Student: The target is the chromophore lyase CpcS/CpeS from Nostocales: MSFLILISMTIVQTPASSSNSFPQNWQGTWSGTMFNSPVQGRSQTVPMTLRIQPISNNPMRYSWQITYGTGAKKLVRNYELVAKDQGASHFVIDEKDGTLIDAWWVGDRLYSQFRVKNRLLNTQYERQSNRLHYELVTYQSVSSAQGENEQQKVPFESYQLQVVQSAELSLAK

The starting design is an 82-residue minibinder: MKELKEKYEKGREEFRKKEEPTEEELEEAKEELFDFQQEILLFWLTHDHKKYINSIFELMDVLEEFHRDYNEKKRKWERRNR

In silico complex, binder last:
């Protein structure tokens, strides 16, 4: 009788749908001031709220409601966050008009990026304690073909930053 | 949207014709640029950005070009009035 010791005690405990995992632990209403900071010109501010709530009977979907301003003139975007791979790393921001923006959960941050013409938009969200950081950066691509010498010239694209939208949101209530 | 772009394109064109703008004309252009910046932000926030994203970036291009025109003429004015 051979004594086989197969010790593979990698206990991977998948957390139950608990408040300790994204996106469940981001639930709530997050409020603060959004700063719109173009490279040229003055920085501008507007109140911003992000409301994240589970959608009934659908554990792979959360509301992702963004509100700008207050009162009767407030502007609301009713987006949804949709898990695509059992909620592990791949999500989609569903803008509910046919637009789907891939979003990736990496290093405790949610990243998304898309391009329209020569403009690249990059967003990220990160929660730290009761603060939620939001940032959207818009770039314009500029082609270049510079190198140190003729045999090592490498074409590349440079990106000029145009505007940063950022906010530090606090969990309400 | 088309109307907003046309408004500021016209404003830019009128400013470009002023080869040596006065200090008052420079201040008026600076205020116009700020108003344009505010209108672009409002439009970005109020509209489905996917449907109108090309229009938004067309407005931002006009703003950027107008800013460059302003900066160039402002620097020339500063040299003339040293």
């Amino acid at each position: 009788m051979s004594f086989l010791i197969l010790i593979s005690m990698t206990i991977v405990q998948t957390p139950a749908s608990s408040s300790n995992s994204f996106p469940q632990n981001w639930q709530g209403t997050w409020s603060g001031t959004m700063f719109n900071s173009p490279v040229q010109g003055r920085s501008q501010t507007v109140p911003m709220t992000l409301r994240i709530q589970p959608i009934s009977n659908n554990p792979m979907r959360y509301s992702w409601q963004i509100t700008y301003g207050t009162g009767a003139k407030k502007l609301v975007r009713n987006y949804e966050l949709v898990a695509k791979d059992q909620g592990a790393s791949h999500f989609v921001i569903d803008e509910k008009d046919g637009t789907l923006i891939d979003a990736w959960w990496v290093g405790d941050r949610l990243y998304s990026q898309f391009r329209v013409k020569n403009r690249l938009l990059n967003t990220q969200y990160e929660r730290q304690s009761n603060r939620l950081h939001y940032e959207l950066v818009t770039y314009q691509s500029v082609s270049s073909a510079q190198g140190e010498n003729e045999q090592q010239k490498v074409p590349f694209e440079s990106y000029q930053l145009q505007v940063v939208q950022s906010a530090e949101l606090s969990l309400a209530k | 949207m088309k109307e907003l772009k046309e408004k500021y394109e016209k404003g830019r064109e009128e400013f470009r014709k002023k080869e040596e703008p006065t200090e008052e004309e420079l201040e008026e252009a600076k205020e116009e640029l700020f108003d344009f910046q505010q209108e672009i932000l409002l439009f970005w926030l109020t509209h489905d950005h996917k449907k109108y994203i090309n229009s938004i970036f067309e407005l931002m291009d006009v703003l950027e070009e107008f800013h460059r025109d302003y900066n160039e003429k402002k620097r020339k004015w500063e040299r003339r009035n040293r």

How does it sit on the target?

Tutor: It has no reliable placement, so its contacts cannot be assigned. All structures and binding outcomes here are computed predictions, not measurements. Each trial is compared with the parent sequence, meaning the best design so far.

Student: What about Leu45Met in the binder's second helix, with Glu58Asp in its third?

Tutor: The pair is predicted to be tolerated, and the parent sequence stays. Both mutations preserve side-chain character, and the placement remains uncertain.

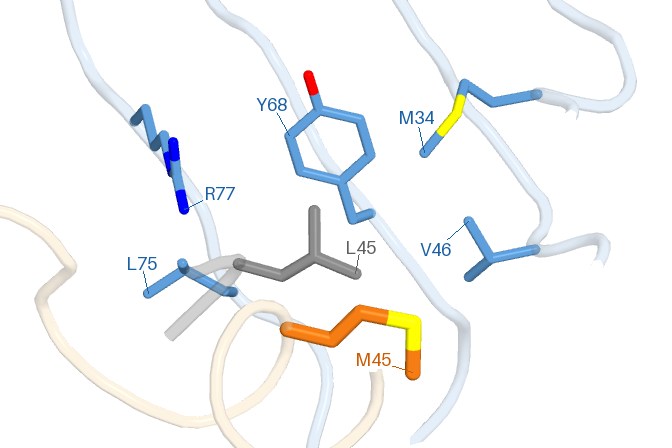
Leu45Met is shown with target Met34, Val46 and Tyr68, with the old side chain gray, the new one orange and target residues blue. Each close-up shows one of several predicted models, with close polar atoms joined by dashes; some don't hold up in repeat predictions, and the text doesn't count them.

Student: And Leu41Lys in helix 2, with Glu64Gln in helix 3?

Tutor: Predicted affinity falls. One mutation puts a charge on a hydrophobic position and the other removes a charge, but there are no dependable contacts to explain the loss.

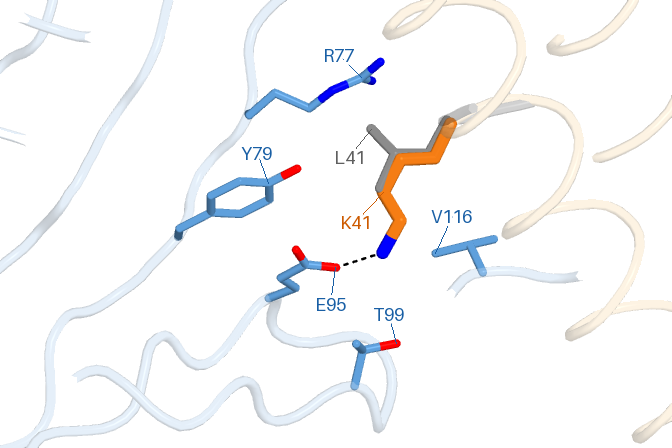
Leu41Lys is shown with target Arg77, Tyr79 and Glu95, with the old binder laid onto the new pose.

Student: Leu45Ile alone?

Tutor: Predicted binding is about unchanged. Moving the side chain's branch point leaves the binder's position unresolved.

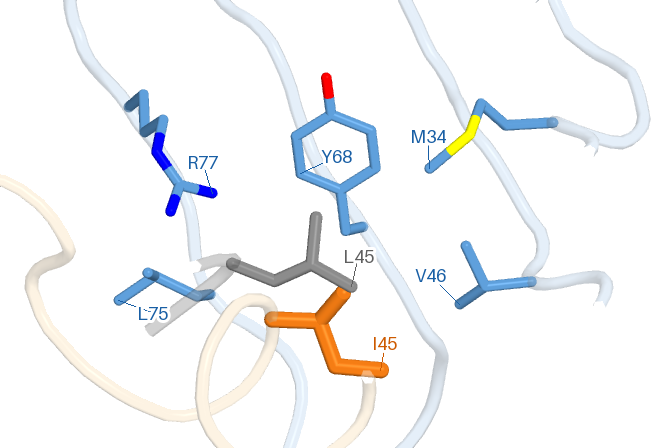
Leu45Ile appears with target Val46, Tyr68 and Leu75.

Student: Lys50Ser and Ile53Val, both in helix 3?

Tutor: These smaller side chains are predicted to be tolerated, though they bring neither a gain nor a settled pose.

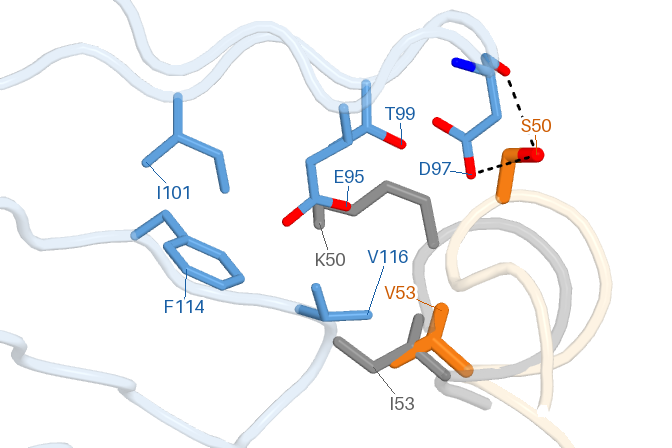
Lys50Ser and Ile53Val appear with target Asp97, Thr99, Phe114 and Val116.

Student: Phe57Met with His67Thr, further along that helix?

Tutor: The variant performs about like the parent sequence in silico. Both rings are gone, and its placement is still unclear.

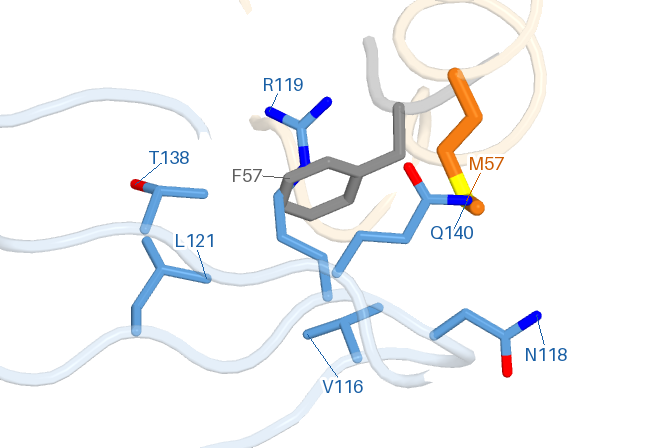
Phe57Met is shown with target Val116, Arg119 and Leu121.

Student: What does Leu41Ala with Lys50Met do?

Tutor: It is predicted to diminish binding, again without a trustworthy pose. Both losing pairs so far remove binder Leu41, suggesting that its hydrophobic bulk matters, although neither isolates it.

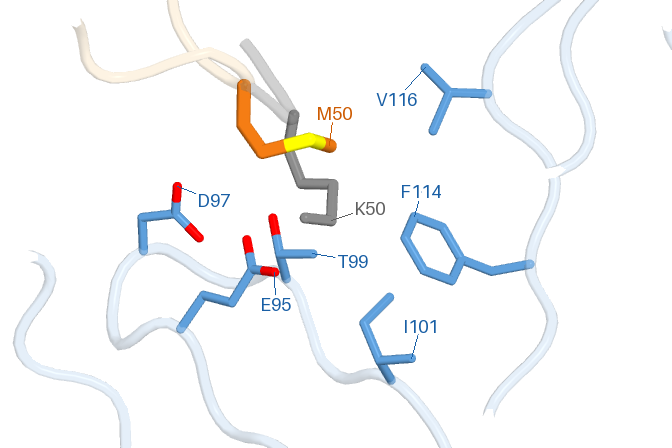
Lys50Met is shown with target Glu95, Asp97 and Thr99.

Student: Phe34Gln in helix 2, with Arg68Ser in helix 3?

Tutor: Predicted affinity holds roughly level, with no defined interface to interpret. The starting design remains the parent sequence.

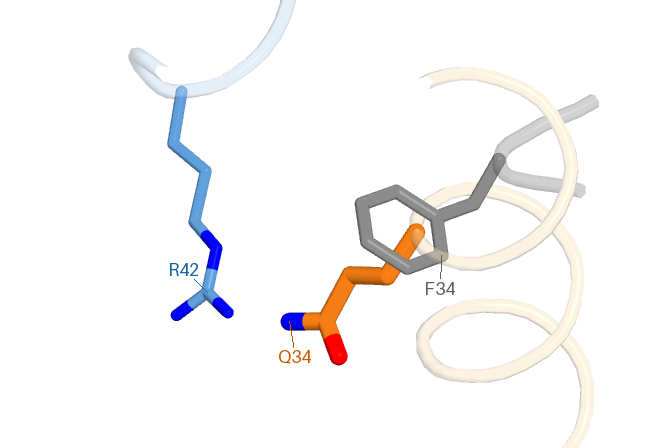
Phe34Gln appears with target Arg42.

Student: How about Asn54Ile in helix 3?

Tutor: It is predicted to be advantageous and is carried forward. The binder now takes a well-defined position, with Ile54 resting against target Lys117. Lysine has a long hydrocarbon stem beneath its charge, which probably suits isoleucine better than polar asparagine. As the only mutation, Asn54Ile gets the credit.

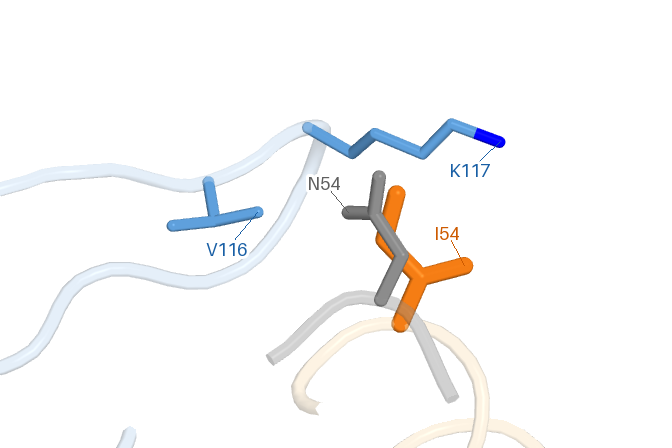
Asn54Ile is shown with target Val116 and Lys117.

Student: Next, Asp48Gln with Phe57Val. What do the old residues touch?

Tutor: Binder Asp48, in the loop between helices 2 and 3, has no consistent partner. Phe57 lies against target Val116 and Arg119, and makes a backbone hydrogen bond with the latter. The pair underperforms in silico, and the pose becomes uncertain again. Valine may be too short to cover the ring's patch, though the loop mutation could contribute.

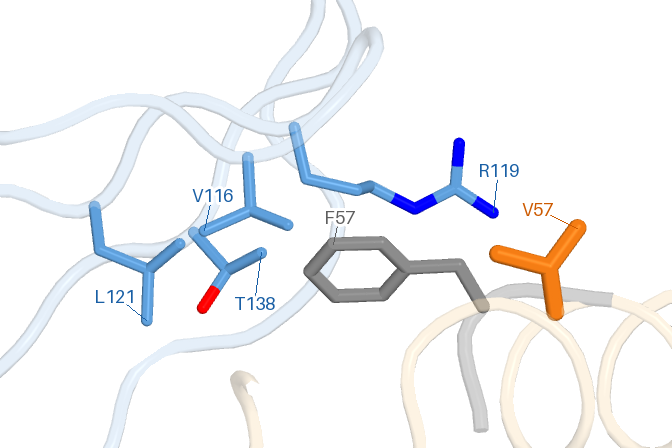
Phe57Val appears with target Val116, Arg119 and Leu121.

Student: And Leu41Gln with Phe57Arg?

Tutor: Binder Leu41 sits against Asn36 and Gln44 on the target's strands, while Phe57 meets Val116 and Arg119. This trial is predicted to be severely damaging, and the binder loses its defined placement. Two hydrophobic contacts turn polar together, and the new arginine may repel target Arg119. The share due to each is unknown.

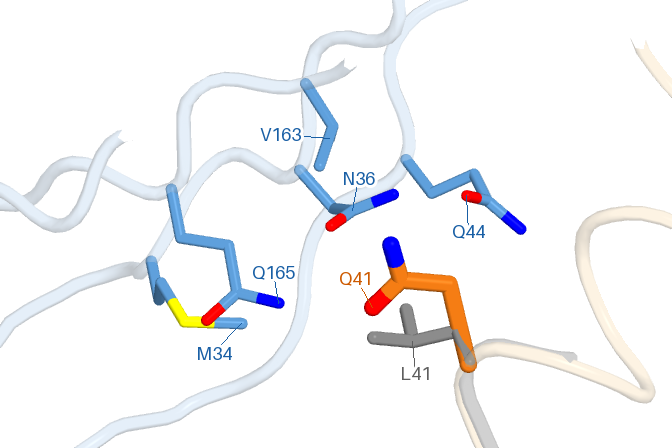
Leu41Gln is shown with target Asn36 and Gln44, with the variant laid onto the earlier design's pose.

Student: What about His47Lys with Lys50Gly?

Tutor: His47, in the binder's loop, makes no lasting contact. Lys50 forms salt bridges with target Glu95 and Asp97, and both touches and hydrogen-bonds to Thr99. Predicted affinity rises sharply, and both mutations enter the parent sequence.

Gly50 makes backbone hydrogen bonds with target Asp97 and Thr99, and Lys47 makes one with Arg77. Nearby, binder Asp48 gains a salt bridge to Arg77 and contact with Asp97, while His49 gains a backbone hydrogen bond to Asp97. Backbone bonds from binder Trp44 to Arg77 and Phe57 to Arg119 disappear.

Glycine plausibly lets the main chain approach the target loop closely enough to outweigh the lost salt bridges. The earlier serine variant brings no such gain, but its background differs, and Lys47 may share the credit here.

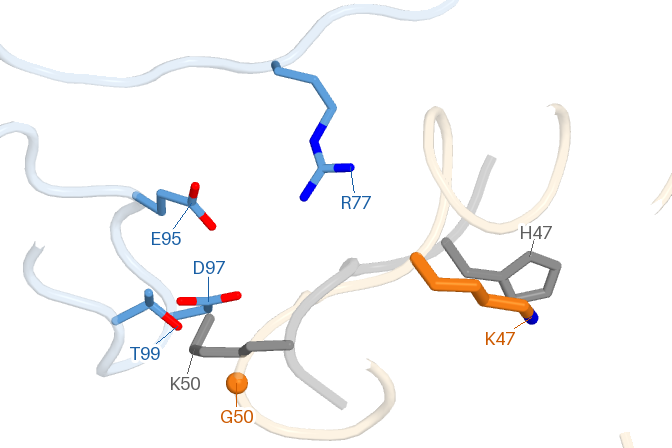
Lys50Gly and His47Lys appear with target Arg77, Glu95, Asp97 and Thr99.

Student: Leu63Val and His67Trp, in helix 3?

Tutor: Leu63 has no regular contact with the target, while His67 leans on target Gln40. The pair is predicted to boost binding, and both are kept. Val63 still lacks a partner, but Trp67 spans target Gln40 and Gly41. Binder Phe34 exchanges contact with Gln44 for Gly41, and binder Gln37 shifts its hydrogen bond from the backbone of Arg42 to that of Gln40. The broader ring may cover this target loop better, although its effect is not isolated.

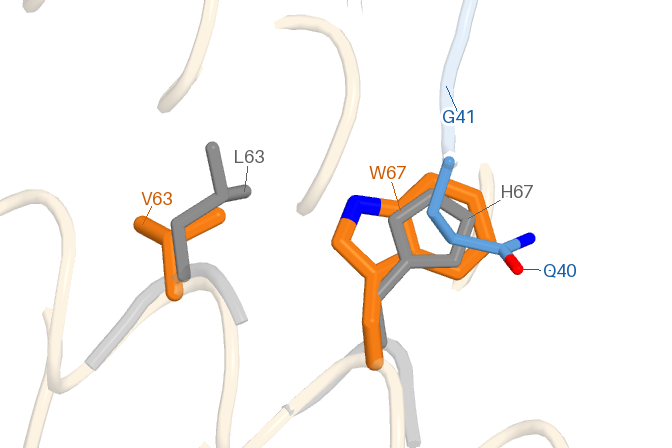
His67Trp and Leu63Val are shown with target Gln40 and Gly41.

Student: Glu31Val with Leu45Phe, in helix 2?

Tutor: Glu31 forms a salt bridge with target Arg42, and Leu45 nestles against target Val46 and Tyr68. Predicted affinity falls steeply. Val31 loses the bridge, while Phe45 keeps leucine's partners and adds Met34. Binder Trp44 leaves Leu121 for Gln165, and both it and His49 gain hydrogen bonds to target Arg77. Binder Thr46 and Asp48 lose their contacts with Leu75 and Asp97, respectively.

The ring may displace its neighbours, which would fit the tolerance of slimmer methionine and isoleucine in the starting design. The missing salt bridge could equally matter.

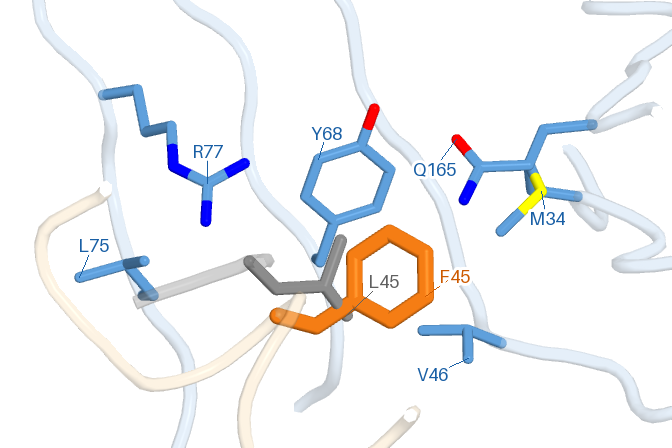
Leu45Phe appears with target Met34, Val46 and Tyr68.

Student: And Lys18Leu with Gln38Asp?

Tutor: Lys18, in a binder loop, has no stable target partner, and Gln38 in helix 2 only grazes target Gln44. The pair is predicted to be tolerated but is not kept. Leu18 stays unengaged. Asp38 hydrogen-bonds to Gln44 and forms a salt bridge with target Arg42, while binder Glu31 loses its own. One bridge apparently substitutes for another.

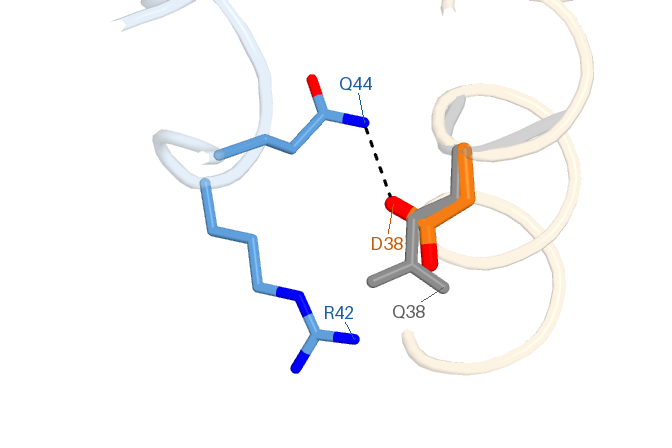
Gln38Asp is shown with target Arg42 and Gln44.

Student: What about Asp48Thr with Phe57Tyr?

Tutor: In this parent sequence, Asp48 touches target Asp97 despite their like charges, and Phe57 covers target Val116, Arg119 and Leu121. The variant underperforms in silico. Thr48 holds no persistent contact, and Tyr57 loses Leu121. Binder Trp44 also leaves Leu121, gaining Tyr68, Gln165 and a backbone bond to Arg77, while binder His49 loses its hydrogen bonds to Glu95 and Asp97. Tyrosine's hydroxyl may fit poorly, or disturbing the loop may cost more than relieving the repulsion saves.

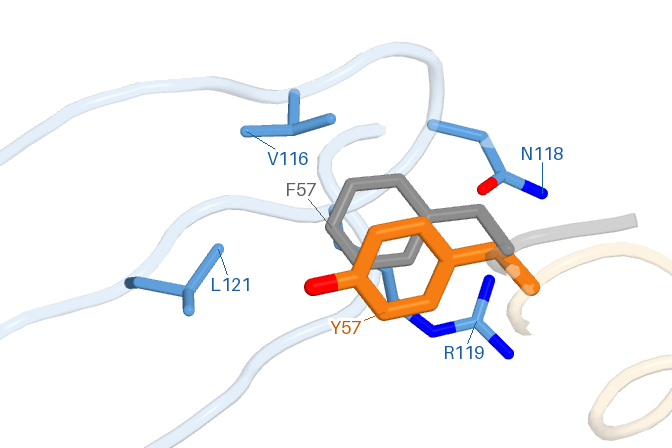
Phe57Tyr appears with target Val116, Arg119 and Leu121.

Student: Which design is best overall?

Tutor: The one carrying His47Lys, Lys50Gly, Asn54Ile, Leu63Val and His67Trp, which far outperforms the start in silico: MKELKEKYEKGREEFRKKEEPTEEELEEAKEELFDFQQEILLFWLTKDHGKYIISIFELMDVVEEFWRDYNEKKRKWERRNR

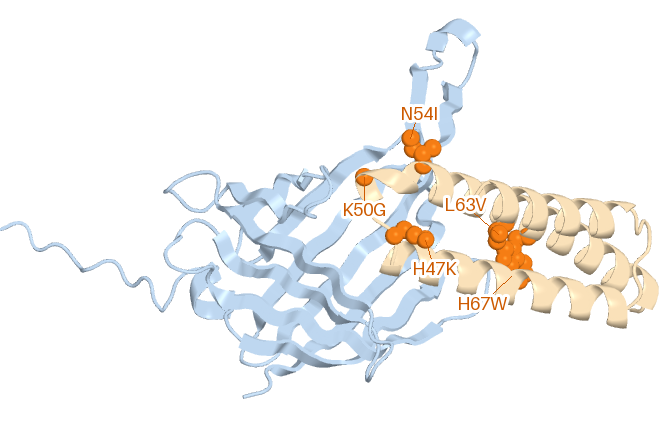
The final complex shows the target in pale blue and the binder in pale orange, with side chains that differ from the start as orange spheres.

Student: So what does this target want from a binder?

Tutor: The predictions favor hydrophobic side chains along its strands and an adjoining loop: binder Leu41 against Asn36 and Gln44, Trp44 against Leu121, Leu45 against Val46 and Tyr68, Ile53 against Phe114 and Val116, Ile54 against Lys117, and Phe57 across Val116, Arg119 and Leu121.

At the target's other loops, they favor binder Gly50 and His49 hydrogen-bonding around Asp97, and a broad ring at binder position 67 over Gln40 and Gly41. Acidic residues meet the target's arginines, with Glu31 at Arg42, and Asp61 and Glu64 at Arg119.

They argue against small or polar replacements for Leu41, against valine, arginine or tyrosine at 57, against replacing Asp48, and against combining a ring at 45 with loss of Glu31. Those cautions all come from paired mutations, so each single change remains a suspect rather than a proven cause.